# Editing a minibinder against a VRR-NUC domain-containing protein

The binder covered a largely helical surface on a VRR-NUC domain-containing protein from Pricia sp. Helices from near the two ends of the target sequence, which may represent a single domain, supplied aromatic and aliphatic side chains interspersed with polar ones. All structures and effects on binding described here were computed, and none was measured.

Target sequence: MKEENAHKAICKYIKFTYPDVIFTSDGSGLRLTKGLAAKFAFLKSGRGIPDLLIFEPNKTYKGLFLEVKKADEKIFKKDGTLYADEHLQEQASILDRLQHKGYAAYFCIGSMQGILFIDQYMRNEL

Starting binder, 65 residues: KKKKKKKKKKLKKWYKIAIKLLFTLIKMLKKVIKKEGKGSSRAQMLEDVIEELEKEVKIVKKELQ

Folding the sequences together gives this model.
Amino acid sequence: MKEENAHKAICKYIKFTYPDVIFTSDGSGLRLTKGLAAKFAFLKSGRGIPDLLIFEPNKTYKGLFLEVKKADEKIFKKDGTLYADEHLQEQASILDRLQHKGYAAYFCIGSMQGILFIDQYMRNEL
Amino acid sequence: KKKKKKKKKKLKKWYKIAIKLLFTLIKMLKKVIKKEGKGSSRAQMLEDVIEELEKEVKIVKKELQ
């Protein structure tokens, strides 16, 4: 399974199902030259920005941000805590900060979970 | 044993929801093909979503066996 395929499927689902919803994707998954990567570093607040940025408010939250993982990816240990991987911890920190600012912000593992989060969010069910 | 049984119960719930979503999307795809044609942009979007979901369902089905 590839993360990019789950991310693309979620985006296509939004375009089809919620055509008036404004969203964008972070460019961190693109293959960049060194010069272009350095420019993007100046244009972002930091590392770990979520892959999918949905600018539709609901009853509870100002917007929805999803960090997309491929469907067969394991990010949690057996005890339910997140792996200590530095990149994963950076992503978790950004999601937590977004939640404290009034955004819905989650990891989503695979396209199905992402689609369900979006549908729940759009129905004010979260 | 409790954790294993709880994990399998969650996977069965996931599987039921995923199958329902697939049926819904397939019904939508049939309507789009009839109205706009098999090669249309909207039909292609639905086909790609369905294909990715089918791959995910296949992974879970293996784990339930």

Binder helix 1 lay against target Y13, F16, M112, I115 and L116. Helix 2 ran from target F16 past K12 and A9 toward S111 and M1, with binder D48 forming a salt bridge to target K12. Each trial edited the best design so far and was compared with it.

## Trial 1

The edits were L to Q at position 21 in helix 1 and V to L at position 49 in helix 2. L21 had touched target I115, and V49 target A9, K12 and Y13. The variant ranked far lower and was discarded. It could not be placed reliably on the target. A polar amide against I115, or crowding near A9, may have been responsible.

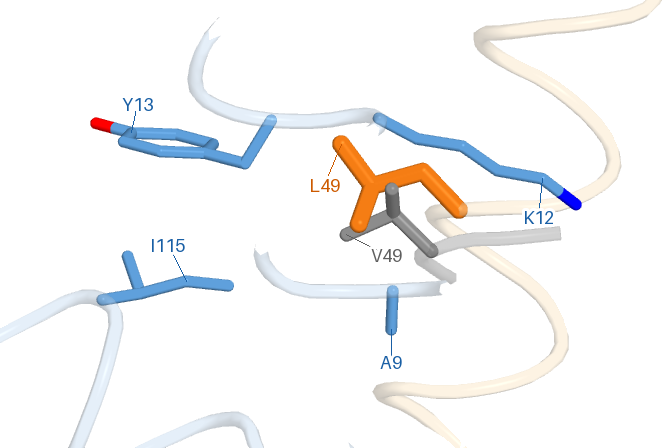
V to L at position 49 near target A9, K12 and Y13, with the old side chain gray, the new one orange and target residues blue. These views use one predicted model apiece and draw its polar contacts as dashes; a bond that most other predictions lack is treated as absent in the text.

## Trial 2

Helix 1 received W to F at position 14 and A to Y at position 18, both facing target M112. Helix 2 received E to M at position 52 and E to S at position 56. E52 had lain against target N5, A6 and A9. E56 had touched target A71, G110 and S111, hydrogen bonding to S111 and to the backbone of S111 and M112.

The result was a large predicted loss, with no dependable binding arrangement. Serine was probably too short to reach the partners of E56, although the bulky tyrosine could also have interfered.

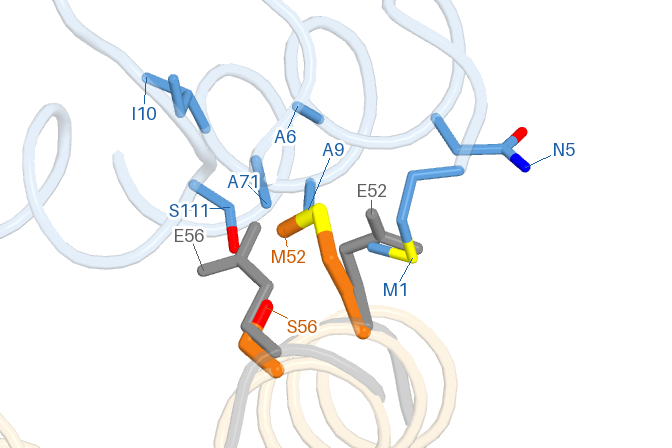
E to S at position 56 and E to M at position 52, overlaid on the earlier complex near target N5, A9 and S111.

## Trial 3

This trial combined A to E at position 18, L to A at position 46, E to D at position 52 and E to G at position 56. The old residues had contacts including target M112, F16, N5 and S111, respectively. The set was computed to be highly unfavorable, and its placement was uncertain. Glycine offers no side-chain hydrogen bonds and tends to destabilize helices, making it one plausible cause among several.

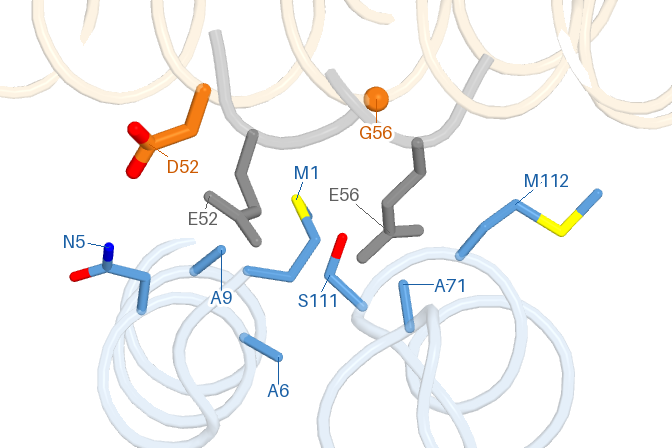
E to D at position 52 and E to G at position 56, overlaid on the earlier complex near target N5, S111 and M112.

## Trial 4

Helix 1 was edited from A to S at position 18 and T to R at position 24. A18 had rested on target M112, whereas T24 had no consistent contact. The variant ranked higher and became the best design so far.

R24 formed a hydrogen bond to target Y13 and a salt bridge to target D119, while S18 stayed against M112. Binder W14 gained contact with target Q113 and L116, and binder L21 gained contact with M112 as binder I17 lost it. Arginine's reach and charge offered the likeliest explanation, but neither edit was tested alone.

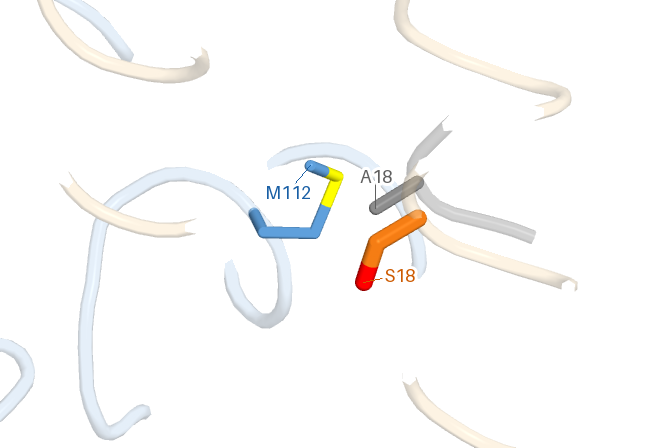
A to S at position 18, beside target M112.

## Trial 5

Along helix 2, the edits were M to K at position 45, L to V at position 46, E to D at position 52 and E to L at position 56. These sites had faced target K12, F16, N5 and S111, respectively. The variant was expected to be a much weaker binder and had no trustworthy placement. Leucine could not replace the hydrogen bonds of E56, and the new lysine may have repelled target K12.

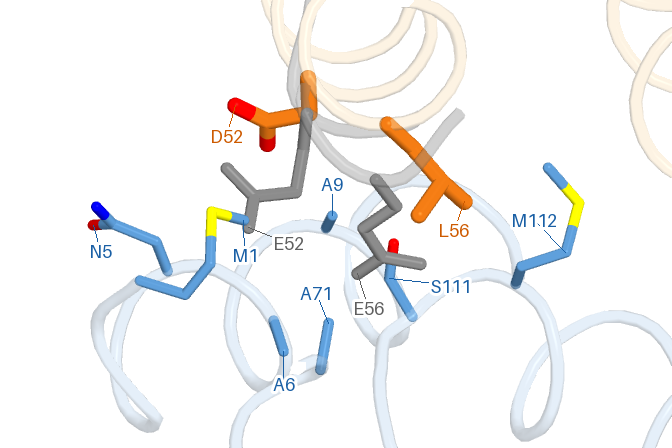
E to L at position 56 and E to D at position 52, overlaid on the earlier complex near target N5, A71 and S111.

## Trial 6

I to T at position 17, a contact for target L116, accompanied L to E at position 46, a contact for target F16. Near target N5 and S111 came E to M at position 52 and E to Q at position 56. A large predicted loss followed, leaving the binding geometry unresolved. Polar replacements probably suited L116 and F16 poorly, and glutamine may have weakened the bonds around S111.

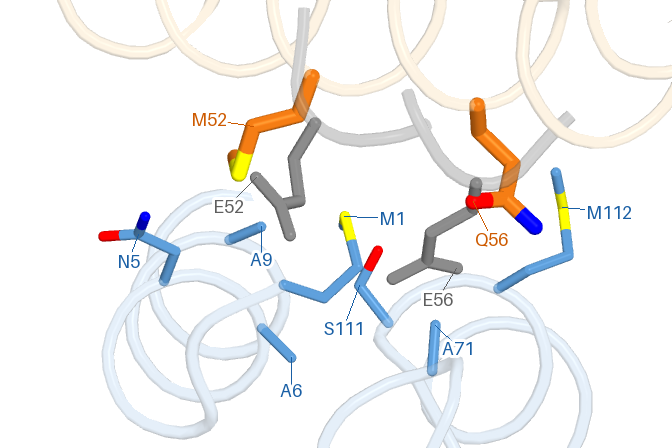
E to Q at position 56 and E to M at position 52, overlaid on the earlier complex near target A6, A9 and S111.

## Trial 7

The edits were E to H at position 52, beside target N5, A6 and A9, and E to Q at position 56, bonded to target S111 and M112. This pair ranked far lower and yielded no reliable complex. Glutamine resembles glutamate in size, but a carboxylate accepts hydrogen bonds from backbone NH groups more strongly. That difference may have mattered, though histidine could have contributed.

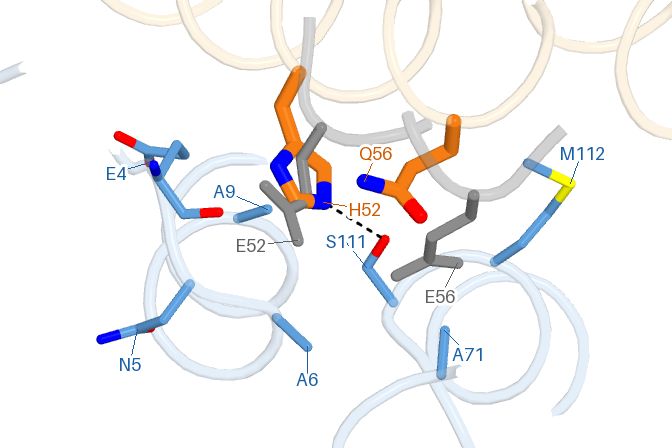
E to H at position 52 and E to Q at position 56, with target N5, A9, S111 and M112.

## Trial 8

Early in helix 2, R to Y at position 42 and M to F at position 45 replaced residues touching target F16 and K12, respectively. The combination was computed to be strongly unfavorable. Y42 still met F16, and F45 touched both K12 and K15 of the target, so the contacts did not explain the result.

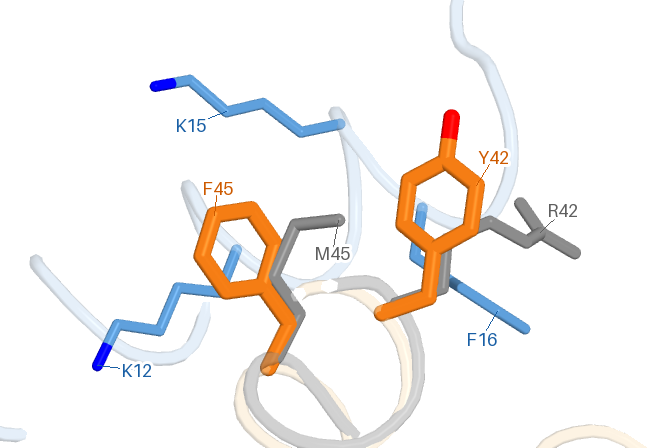
M to F at position 45 and R to Y at position 42, with target K12, K15 and F16.

## Trial 9

M to L at position 28 altered a helix 1 contact with target F16, and E to K at position 56 altered the residue bonded to target S111 and M112. The predicted loss was large, and no bound orientation was well supported. Lysine's ammonium group cannot accept hydrogen bonds, which probably made it a poor partner for that stretch of backbone.

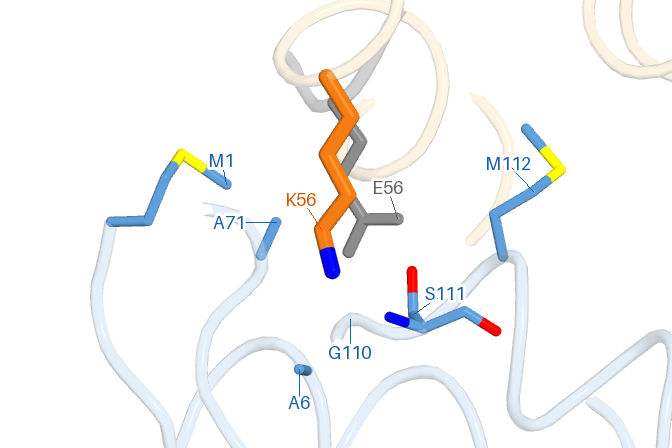
E to K at position 56, overlaid on the earlier complex near target G110, S111 and M112.

## Trial 10

L to F at position 46, against target F16, was paired with E to Q at position 52, against target N5, A6 and A9. The design ranked far lower. F46 retained its contact, Q52 kept N5 and A9 but lost A6, and binder R24 lay near the like-charged target R123. The larger ring may have shifted the binder, although these modest contact changes left the size of the loss unexplained.

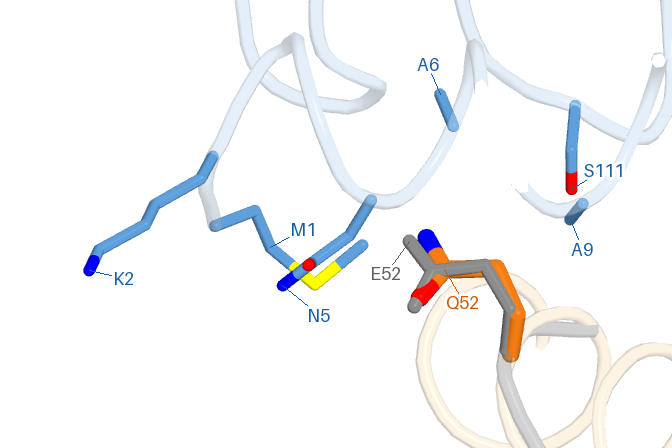
E to Q at position 52, with target N5, A6 and A9.

## Trial 11

This trial made S to T at position 18, beside target M112, and E to D at position 52, beside target N5, A6 and A9. A much weaker binder was expected, and its position on the target was uncertain. Threonine and aspartate are both relatively poor helix formers, and either the added branch or the shortened reach could have disturbed the fit.

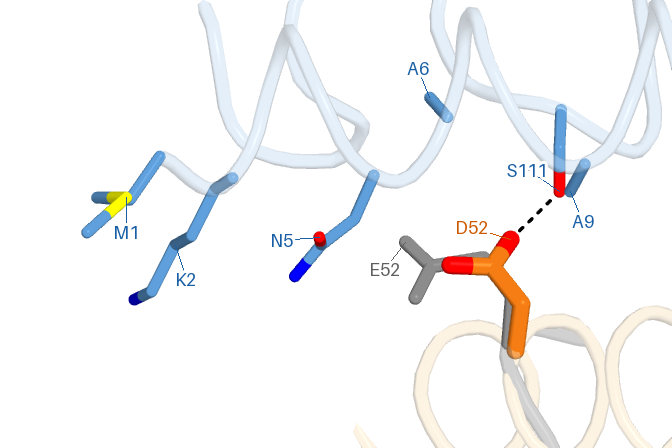
E to D at position 52, with target N5, A6 and A9.

## Trial 12

M to I at position 28 and E to R at position 52 replaced residues that had touched target F16 and the target patch around N5, respectively. Together they were computed to be very unfavorable. I28 made no lasting contact. R52 touched target N5 and A9 and hydrogen bonded to the backbone of target E4, while binder K55 and I59 parted from target M1. The new bond apparently did not offset the lost packing.

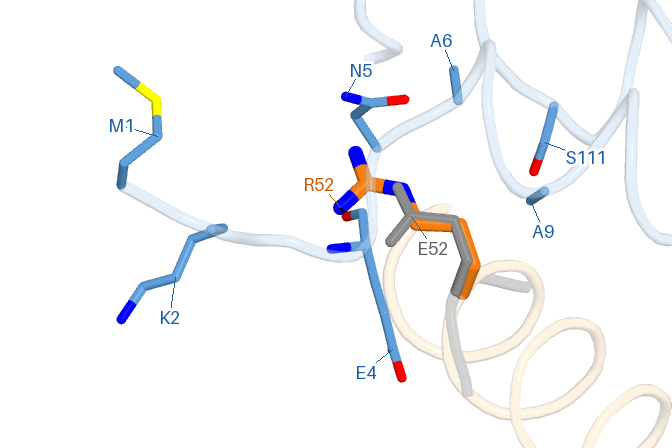
E to R at position 52, with target M1, E4, N5 and A9.

## Trial 13

The edits were L to Y at position 46, which had contacted target F16, and E to L at position 56, which had bonded to target S111 and M112. They produced a large predicted loss without a credible bound structure. Leucine may have left polar target groups without a partner, and tyrosine may have crowded F16.

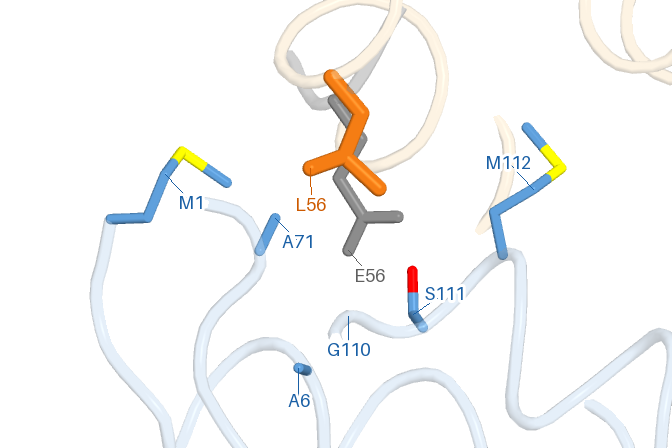
E to L at position 56, overlaid on the earlier complex near target A71, S111 and M112.

## Trial 14

Helix 2 received R to I at position 42 and L to S at position 53. R42 had lain on target F16, and L53 on target S111, M112 and I115. The variant ranked far lower and lacked a clear binding mode. A small, polar serine probably covered M112 and I115 poorly, though its effect was not separated from that of isoleucine.

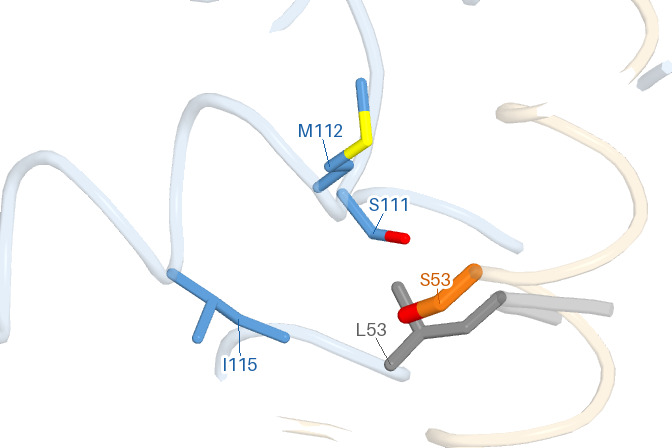
L to S at position 53, with target S111, M112 and I115.

## Trial 15

S to N at position 18 and M to H at position 28 changed contacts with target M112 and F16. E to R at position 56 and I to L at position 59 changed those around target S111 and M1. The design was expected to be a far weaker binder, and its contacts could not be assigned reliably. Charge reversal at position 56 was a plausible cause, as in trial 9.

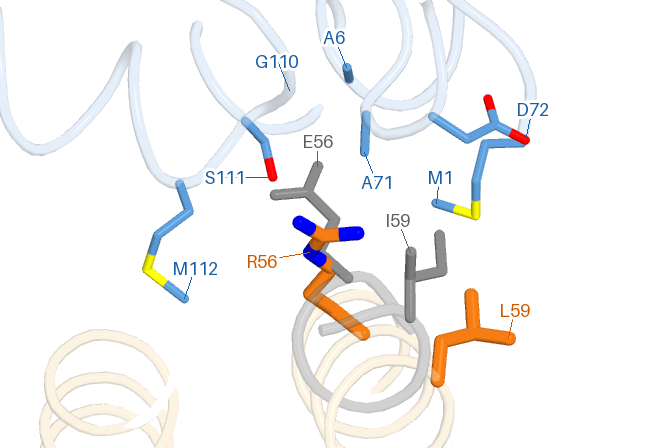
E to R at position 56 and I to L at position 59, overlaid on the earlier complex near target M1, A71 and S111.

## Trial 16

The edits were W to F at position 14, L to V at position 21, M to Q at position 28 and M to D at position 45. W14 had touched target M112, Q113 and L116, and L21 target M112, I115 and L116. M28 and M45 had met target F16 and K12, respectively. The set gave a predicted gain and became the best design so far.

F14, Q28 and D45 kept their predecessors' partners, while V21 touched only M112. Aspartate may have complemented the positive charge of target K12, although no salt bridge between them appeared. The contacts did not clearly account for the gain, and no single edit could be credited.

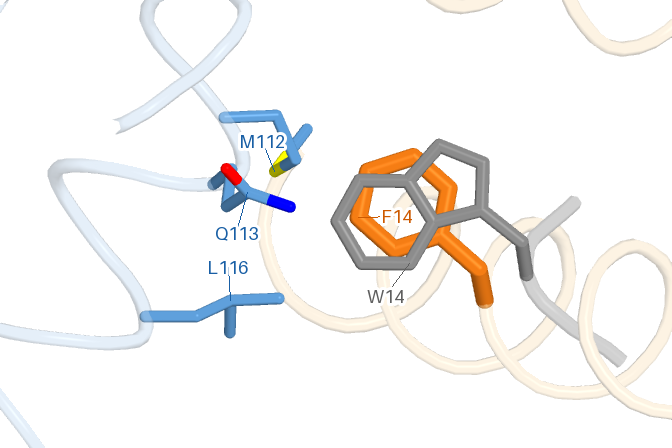
W to F at position 14, with target M112, Q113 and L116.

## Trial 17

R to L at position 24 was combined with E to M at position 52. R24 had bonded to target Y13 and D119, and E52 had touched target N5 and A9. The variant ranked lower.

L24 had no persistent partner, while M52 spread over target E4, N5, A6 and A9. Binder D48 came near the like-charged target E4, and binder K55 and I59 lost target M1. The result was consistent with a useful role for arginine's polar contacts, though the changes along helix 2 may also have counted.

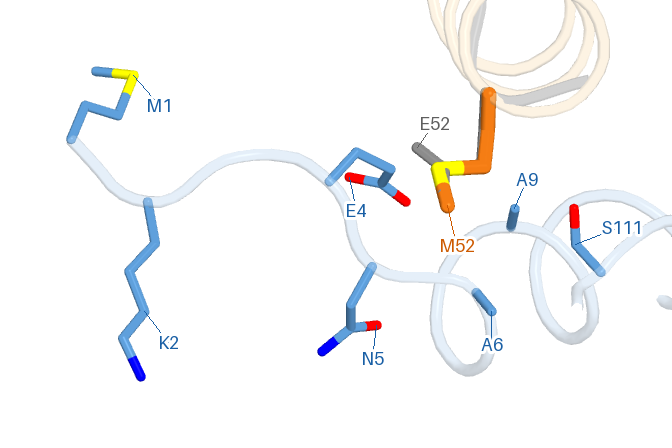
E to M at position 52, with target E4, N5, A6 and A9.

## Trial 18

V to I at position 49, against target A9 and K12, came with E to Q at position 52, against target N5 and A9. The design ranked about the same and was not carried forward. I49 touched target K12 and Y13, and Q52 kept N5 and A9. A negative charge at position 52 thus seemed dispensable here, pointing tentatively to F46 as the difficulty in trial 10.

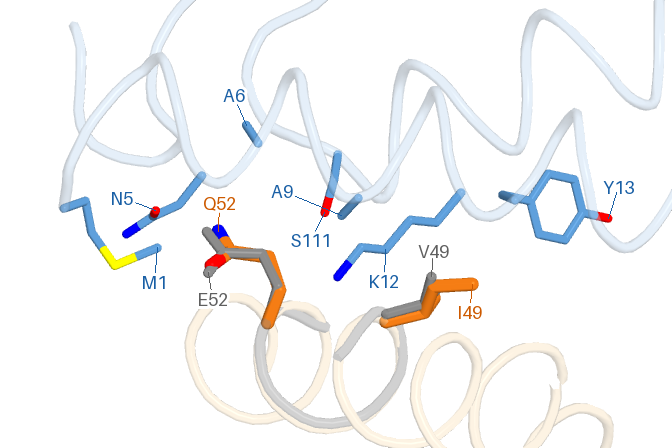
E to Q at position 52 and V to I at position 49, with target N5, A9, K12 and Y13.

## Trial 19

L to I at position 53 changed a contact with target S111, M112 and I115, and E to P at position 56 replaced the glutamate bonded to S111 and M112. The predicted loss was large. I53 kept only M112, P56 merely grazed it, and binder K55 and I59 lost target M1. Proline removed the hydrogen bonds and probably distorted the end of helix 2.

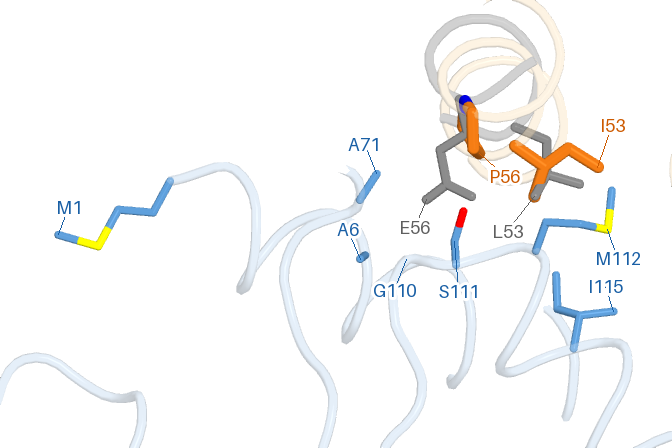
E to P at position 56 and L to I at position 53, with target M1, S111, M112 and I115.

## The final design and what the predictions favored

The best design overall came from trial 16 and ranked higher than the start, with a confidently predicted interface. It carried S18 and R24 from trial 4, together with F14, V21, Q28 and D45.

Final sequence: KKKKKKKKKKLKKFYKISIKVLFRLIKQLKKVIKKEGKGSSRAQDLEDVIEELEKEVKIVKKELQ

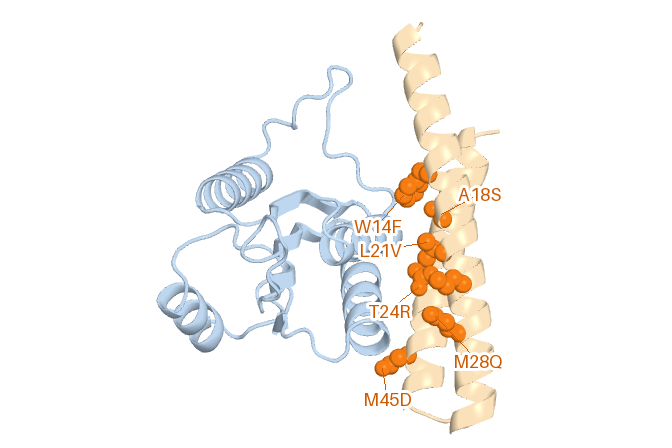
The final complex, with the target pale blue, the binder pale orange and side chains that differ from the start as orange spheres.

On binder helix 1, the predictions favored an aromatic residue at position 14, a small one at 18 and aliphatic ones at 17 and 21, covering target M112 and L116. They also favored arginine at 24, within reach of target Y13 and D119. Glutamine was accommodated at 28, beside target F16.

On helix 2, they favored glutamate at 56 for hydrogen bonding around target S111 and M112. Every variant lacking it ranked far lower, although each also carried other edits. Leucines at 46 and 53 suited target F16 and the M112 and I115 patch, respectively. Valine or isoleucine fitted at 49, glutamate or glutamine at 52, and aspartates at 45 and the unedited 48 lay beside target K12.

Because edits always came in groups, the features to avoid remained inferences: aromatic replacements at binder positions 42, 45 and 46, aspartate at 52, a small polar residue at 53, and the loss of either R24 or E56.